Mutating a nanobody against a Paracoccaceae host attachment protein

The nanobody covers a patch of the Paracoccaceae host attachment protein made up of an exposed strand, the helices beside it and the C-terminal tail. The surface mixes aliphatic side chains with charged arginines and aspartates.

Target sequence: MVREGMKTRRNMILVAAERDLRLLVADGSDEPIKELRHVRAADLDRAASDGLRLGRFPKLIADFVESEWRKGGYDRLTLVAGAQMLRDMRQELPDRLRDRIAAVLDREMIDRPLRDIAGQLRAVHAI

Starting nanobody: QVQLVESGGGLVQAGDSLTLSCAASGRTSFLLTIGWFRQHPGKEREFVASINWWTGKTYYADSVKGRFTISRDDVKNMVYLQMNSLKPEDTAVYYCAAGPLAVRRLTADDYDYWGQGTQVTVSS

Here is the predicted structure of the unmutated complex.
Amino acid sequence: MVREGMKTRRNMILVAAERDLRLLVADGSDEPIKELRHVRAADLDRAASDGLRLGRFPKLIADFVESEWRKGGYDRLTLVAGAQMLRDMRQELPDRLRDRIAAVLDREMIDRPLRDIAGQLRAVHAI
Amino acid sequence: QVQLVESGGGLVQAGDSLTLSCAASGRTSFLLTIGWFRQHPGKEREFVASINWWTGKTYYADSVKGRFTISRDDVKNMVYLQMNSLKPEDTAVYYCAAGPLAVRRLTADDYDYWGQGTQVTVSS
Repeated sequence: MVREGMKTRRNMILVAAERDLRLLVADGSDEPIKELRHVRAADLDRAASDGLRLGRFPKLIADFVESEWRKGGYDRLTLVAGAQMLRDMRQELPDRLRDRIAAVLDREMIDRPLRDIAGQLRAVHAI
Repeated sequence: QVQLVESGGGLVQAGDSLTLSCAASGRTSFLLTIGWFRQHPGKEREFVASINWWTGKTYYADSVKGRFTISRDDVKNMVYLQMNSLKPEDTAVYYCAAGPLAVRRLTADDYDYWGQGTQVTVSS
């Protein structure tokens, strides 16, 4: 029995560091991963335009992820970040997104090429 | 990097209860799933139960469902396996395992870190 829905669904992959994030996607094809966005903390804060940004960067990331998630097509979330960021994201992500986390990777990979990130994710079977 | 230490094994009689503990230490921030496997003599390790460390959701092998309960203590970085109504067939070395994947009823290959094991023996 072929699981067609799982092959066409998108895995949102968030690579986060202290001051920036990269939004990647894997859709289950032979293509490994594709980078959609590379965003700095300052850009997220400025993009709010309402001037009411009181939280730490993990809060800004959580809001960004929720906004991107609502654009649709994702069935799971994978997190790649260092230990402190993962702890902070655990606290800041809303329950509905936490329920969709399929994998976490405690690695500082914000500056790594996509092939290296894909390699690490494959090594732990996250993609 | 991550150390897992099991405790609480021992010799009990059929029908007894026993609680196993798994203490996790070191770089635990990326552990998403912690589970228990068991290995009967001459057999492959088999899945017993798992818990999602972030959400608390639990999964059980059919052979233990209703008798075993897995739980966690975030403050102590502990995972427990409460084993009730033990049967001689439950006799095995029990291993704690952990990894970065959100998994349900998976093979041993899906877990990256393993404890040394604790013996549980259930006599008739």

All structures here are computed, as is every verdict on whether a mutation helps, harms or makes no difference to binding; nothing is measured. Residues are numbered sequentially along each chain, without an antibody numbering scheme. Each variant is built on and compared with the incumbent, the best design so far.

1. Ser29Ala/Gly99Thr ranks better than the starting design and becomes the incumbent. In CDR1, Ser29 touches the target's Ala83 and hydrogen-bonds to its Asp106. Alanine gives up that bond but adds packing against target Leu86, a natural partner for a methyl group. CDR3 residue 99 has no lasting target contact in either form. Elsewhere, binder Lys57 gains a salt bridge to target Asp99, while target Arg90 loses both a backbone hydrogen bond with binder Trp53 and the nearby like charge of binder Arg72. Neither mutation can be credited alone.

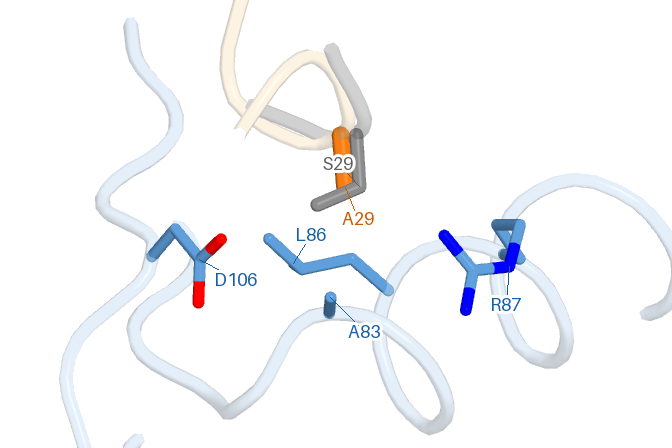
Ser29Ala, with the old side chain in gray, the new one in orange and target Ala83, Leu86, Arg87 and Asp106 in blue. Each close-up shows one of several predicted models, with close polar atoms joined by dashes; the text counts only contacts that most of the models share.

2. Trp54Tyr/Ala102Ile ranks far worse. In the incumbent, CDR2's Trp54 lies against target Leu79, Met89, Arg90, Arg98, Ile101 and Val104, while CDR3's Ala102 pairs backbone to backbone with the target's own Ala102. The variant cannot be placed reliably. A smaller ring may underfill the first site, and a branched side chain may crowd the second.

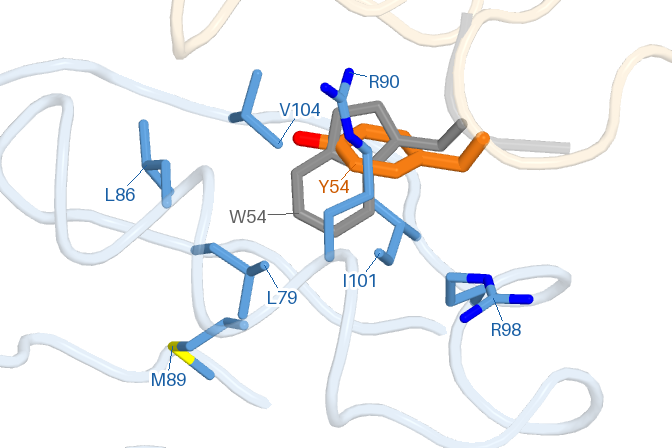
Trp54Tyr laid onto the incumbent's pose, with target Leu79, Met89, Arg90, Ile101 and Val104.

3. Leu31Arg/Leu32Ile reduces predicted binding. These CDR1 neighbors have unequal roles: Leu31 only grazes target Val104, whereas Leu32 rests on target Ile101, Ala102 and Ala103. No dependable pose emerges, so the effects of the new charge and the altered branching cannot be separated.

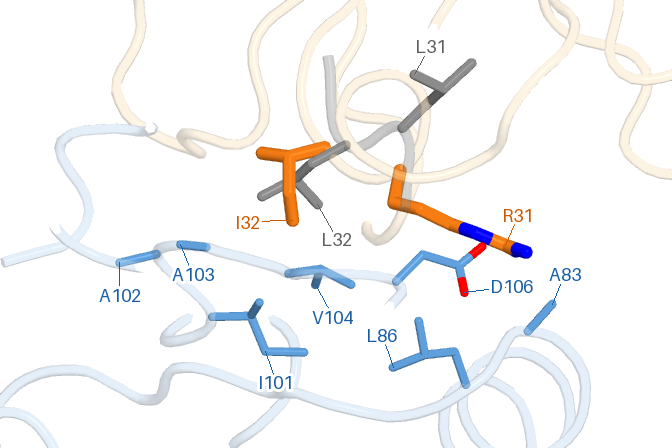
Leu31Arg/Leu32Ile near target Ile101, Ala102, Ala103 and Val104.

4. With Trp54Asn/Lys57Tyr, the modelled interaction gets much weaker. The variant's position on the target is uncertain, but the chemistry suggests two losses in CDR2. Small, polar asparagine cannot supply tryptophan's broad nonpolar face, and tyrosine lacks the charge that pairs Lys57 with target Asp99.

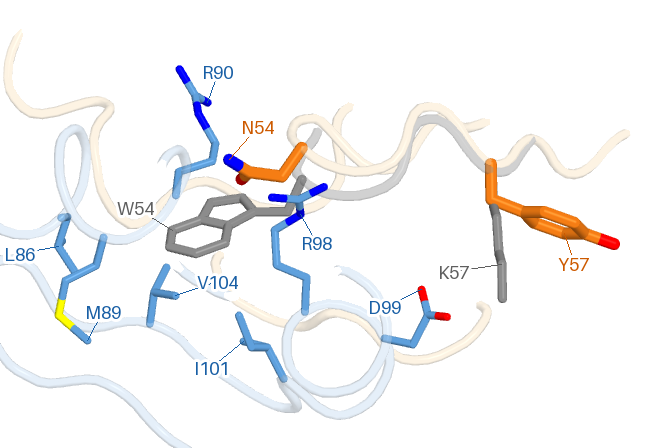
Trp54Asn/Lys57Tyr laid onto the incumbent's pose, with target Met89, Arg90, Asp99 and Ile101.

5. Leu32Ile/Thr55Arg ranks far below the incumbent. It again alters the leucine that covers target Ile101 to Ala103, and puts a long cation where CDR2's Thr55 brushes target Arg98 and Asp99. Arginine could be repelled by the former or attracted to the latter, and without a trustworthy pose the question stays open.

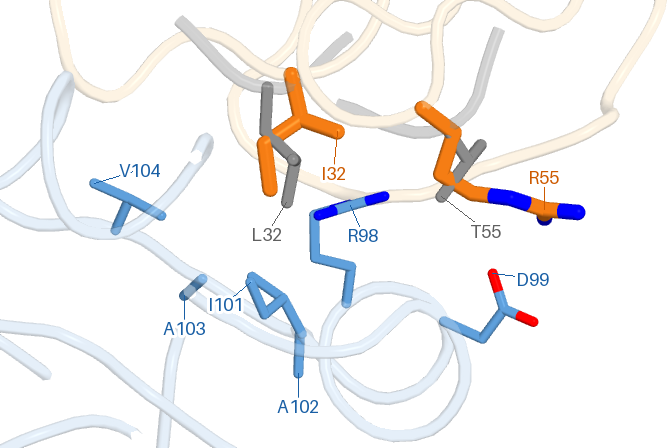
Leu32Ile/Thr55Arg beside target Arg98, Asp99, Ile101 and Ala103.

6. Ala102Phe weakens the modelled interaction. The binder's alanine both packs against target Ala102 and shares a backbone hydrogen bond with it. The phenylalanine variant has no convincing placement, which suggests that so close an approach of the two main chains leaves little room for a ring.

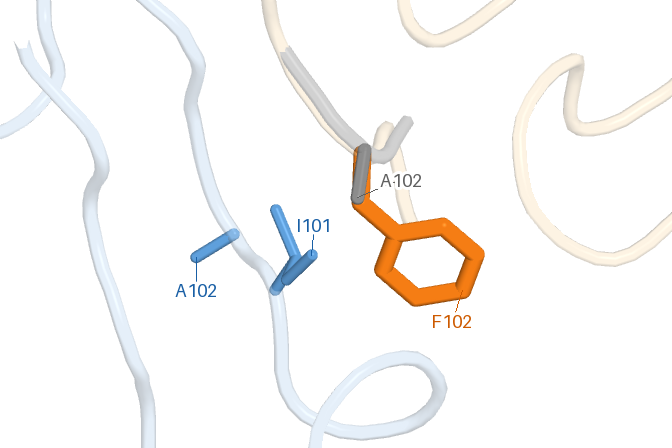
Ala102Phe in the binder, opposite target Ile101 and Ala102.

7. Phe30Ser greatly improves predicted binding and gives the new incumbent. The CDR1 phenylalanine lies across target Val104, Leu105 and Asp106; serine replaces that packing with a hydrogen bond to the Asp106 backbone. Binder Ala29 now also touches Asp106, and binder Trp54 reaches target Leu86. A small polar residue probably suits this exposed stretch of backbone better than a bulky ring, and may let the loops settle closer.

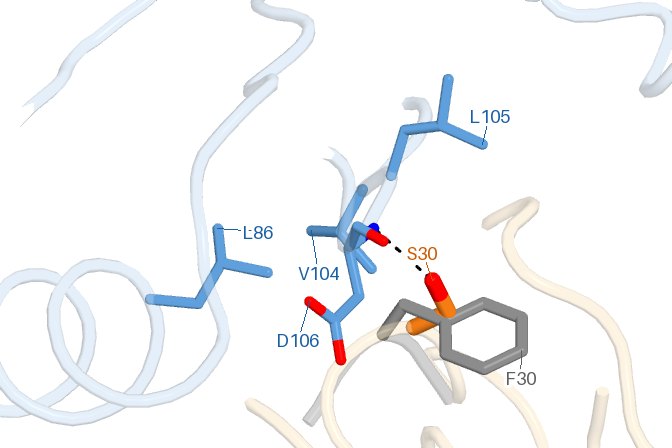
Phe30Ser with target Leu86, Val104, Leu105 and Asp106.

8. Ser30Asn/Leu101Phe leaves predicted binding essentially unchanged, and the incumbent stays. Asparagine exchanges serine's hydrogen bond for packing on target Val104 to Asp106. In CDR3, Leu101 lies on the target's Val124, His125 and Ala126; phenylalanine leaves His125 and picks up Ala103. Binder Pro100 shifts from target Val124 to Leu105, and the contacts that Ala29 and Trp54 gained in variant 7 disappear. Both mutations may be tolerated, or one may offset the other.

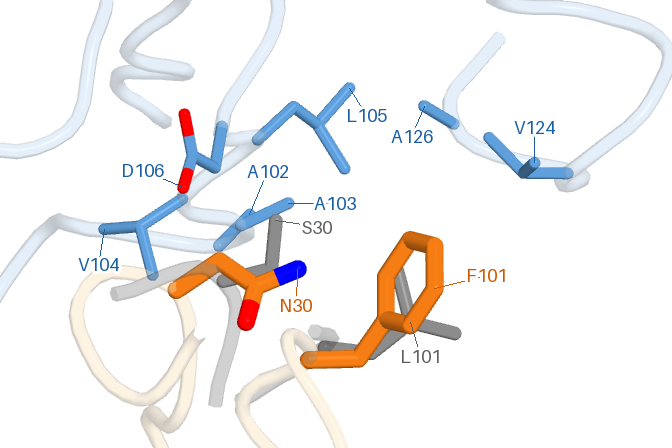
Ser30Asn/Leu101Phe along target Ala103 to Asp106, Val124 and Ala126.

9. Trp53Arg/Trp54Phe sharply reduces predicted binding. CDR2's Trp53 hardly meets target Arg90, but arginine brings a like charge close to it. Phe54 keeps target Leu79, Arg90, Ile101 and Val104 while losing Leu86, Met89 and Arg98. Repulsion and a less completely filled pocket are both plausible causes.

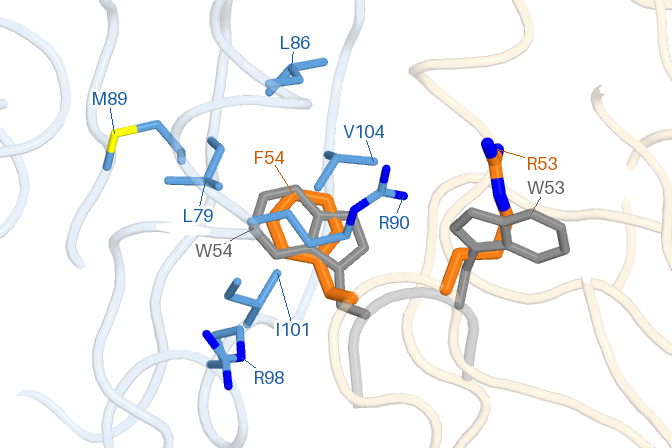
Trp53Arg/Trp54Phe among target Leu79, Leu86, Met89, Arg90 and Arg98.

10. Leu101Tyr ranks worse. Tyrosine retains leucine's contacts with the target's tail, adds target Ala103 and hydrogen-bonds to the backbone of Val124 and His125. Binder Pro100 loses target Val124, but it also does so in variant 8 without a net penalty. The contacts do not explain this result, and a richer set of them is no guarantee of a better rank.

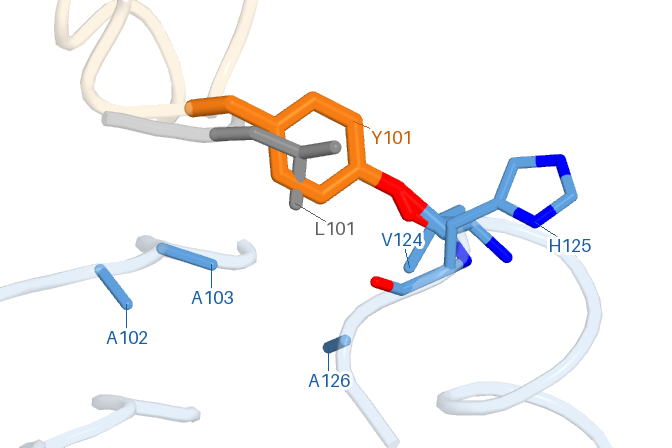
Leu101Tyr near target Ala103, Val124, His125 and Ala126.

11. Under Ala29Val/Leu101Ala, the modelled interaction gets weaker. Valine keeps alanine's partners and extends to target Arg87, but the shortened residue 101 only skims target Ala102, Ala103 and Val124. Binder Ser30 loses its hydrogen bond and Trp54 its contact with target Met89, although Trp53 regains its backbone bond with target Arg90. Lost packing on the tail or a displaced CDR1 could be responsible.

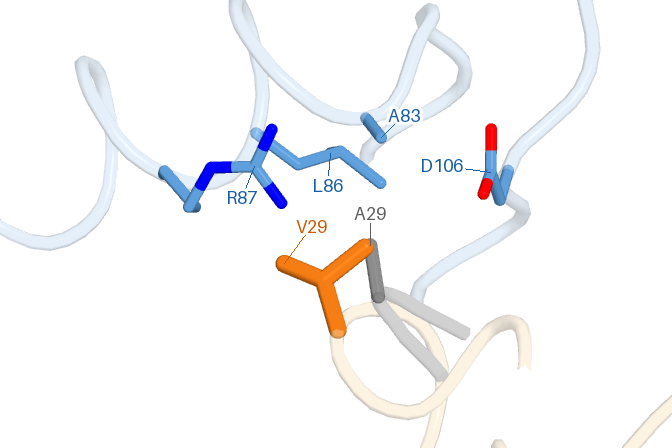
Ala29Val beside target Ala83, Leu86, Arg87 and Asp106.

12. Leu32Tyr/Leu101Tyr ranks far worse. Large phenolic rings replace the leucines that rest on target Ile101 and Ala103 and on the tail, and the model finds no reliable arrangement. Since Leu101Tyr alone costs less, tyrosine at 32 probably adds to the damage, perhaps by crowding the strand.

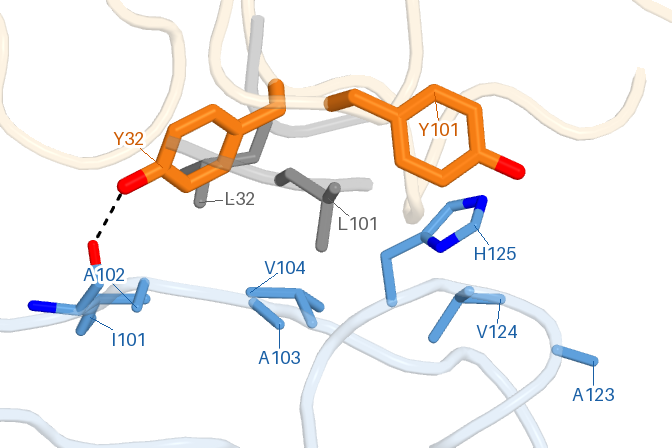
Leu32Tyr/Leu101Tyr with target Ile101, Ala103, Val124 and His125.

13. Leu32Ile, now on its own, greatly reduces predicted binding. Leucine packs against target Ile101 and Ala103; isoleucine keeps Ala103 but trades Ile101 for Val104. The isomers have the same size and similar hydrophobicity, so shape is the likely issue: branching nearer the backbone appears to spoil the fit to Ile101. This mutation may also account for much of the loss in variants 3 and 5.

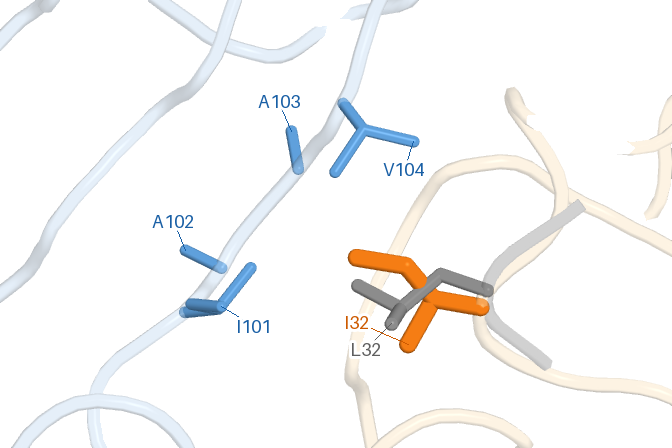
Leu32Ile opposite target Ile101, Ala102, Ala103 and Val104.

14. Leu32Ile/Leu101Ala also makes the modelled interaction much weaker. Ile32 again slides from target Ile101 to Val104, and Ala101 leaves the tail, making only glancing contact with target Ala102. Binder Pro100 loses both its backbone hydrogen bond with target Val104 and its packing on Val124. CDR3 seems to loosen, though Leu32Ile alone is enough for a large drop.

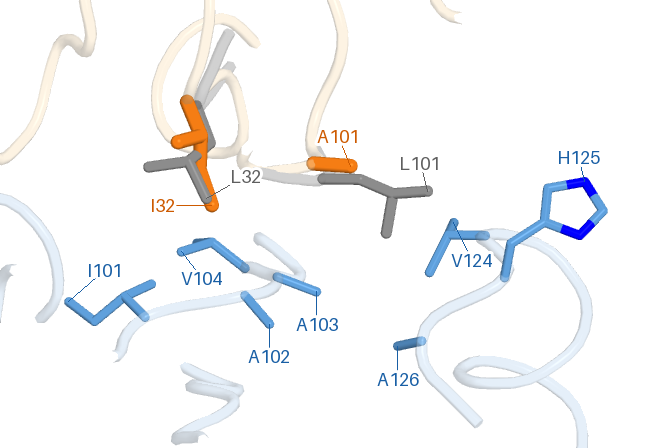
Leu32Ile/Leu101Ala near target Ile101 to Val104 and Val124 to Ala126.

15. Leu106Gly/Asp112Thr improves predicted binding and takes over as incumbent. Neither CDR3 position touches the target consistently before or after mutation, so contacts offer no explanation. Glycine's flexibility or the removal of a negative charge might change how the loop sits, but the two mutations are not tested separately.

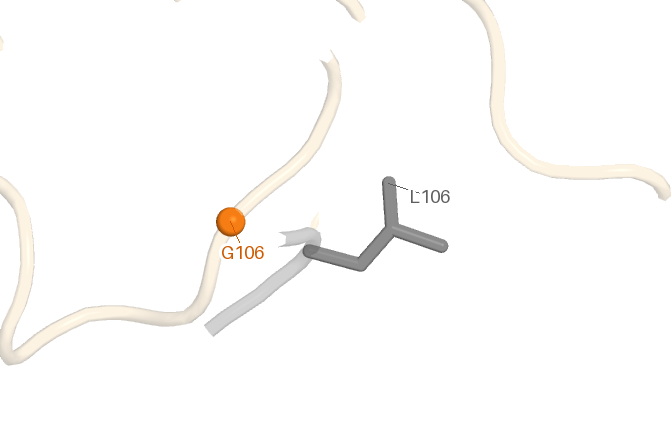
Leu106Gly in the binder, with no target residue near enough to be drawn.

16. For Leu32Ile/Leu101Pro, predicted binding falls steeply, and the complex cannot be modelled with confidence. Besides repeating the unfavorable isoleucine, the variant removes the leucine that now rests on target His125 and Ala126. A proline directly after binder Pro100 may also distort the segment that pairs with the target strand.

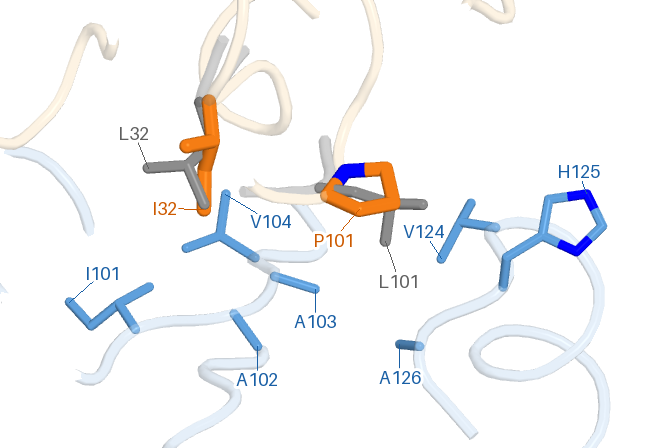
Leu32Ile/Leu101Pro with target Ile101, Ala103, His125 and Ala126.

17. Lys57Glu ranks worse. The CDR2 lysine forms a salt bridge with target Asp99, whereas glutamate makes no persistent target contact. Reversing the charge opposite an aspartate removes an attraction, which is the likely reason for the decline.

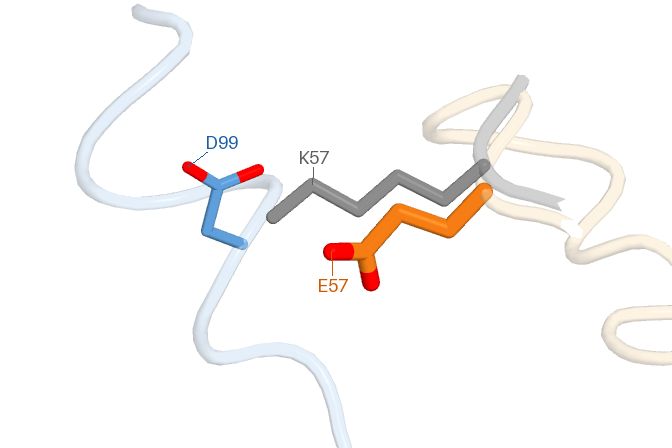
Lys57Glu opposite target Asp99.

The best design overall is variant 15, which carries Ser29Ala, Phe30Ser, Gly99Thr, Leu106Gly and Asp112Thr. It ranks far better than the starting nanobody, and its interface is predicted with confidence.

Final sequence: QVQLVESGGGLVQAGDSLTLSCAASGRTASLLTIGWFRQHPGKEREFVASINWWTGKTYYADSVKGRFTISRDDVKNMVYLQMNSLKPEDTAVYYCAATPLAVRRGTADDYTYWGQGTQVTVSS

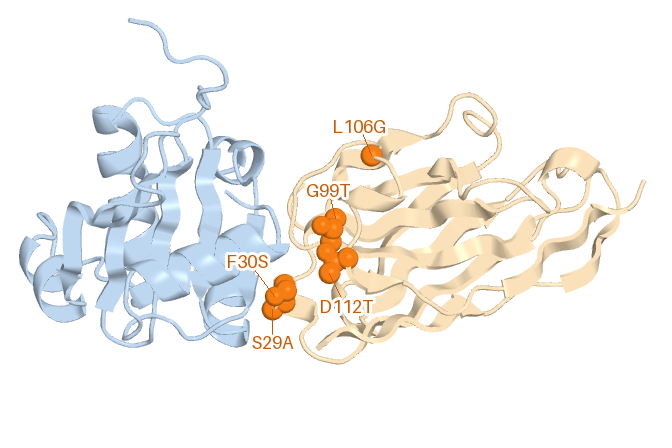
The final complex, with the target in pale blue, the binder in pale orange and the side chains that differ from the start as orange spheres.

The predictions favor a binder that follows the target's exposed strand closely. Binder Pro100 and Ala102 pair with the backbone of target Val104 and Ala102, and position 102 appears to need a small side chain. Leucine at 32 fits target Ile101 and Ala103, while a small polar residue at 30, with serine the best supported, suits the backbone of target Asp106. Next to it, binder Ala29 rests against target Ala83 and Leu86.

Tryptophan at binder position 54 fills the largely nonpolar site formed by target Leu79, Leu86, Met89, Arg90, Ile101 and Val104; every replacement ranks far worse, though each comes with a second mutation. The target's tail favors a sizable nonpolar residue at binder position 101, leucine or possibly phenylalanine. Charges are best matched, with binder Lys57 opposite target Asp99 and framework Asp74 opposite target Arg90.

The clearest choices to avoid in the binder are isoleucine at 32, phenylalanine at 30 or 102, tyrosine at 101 and glutamate at 57. Evidence from paired mutations also argues against tyrosine at 32, a smaller residue at 54, alanine or proline at 101, and added positive charge near target Arg90.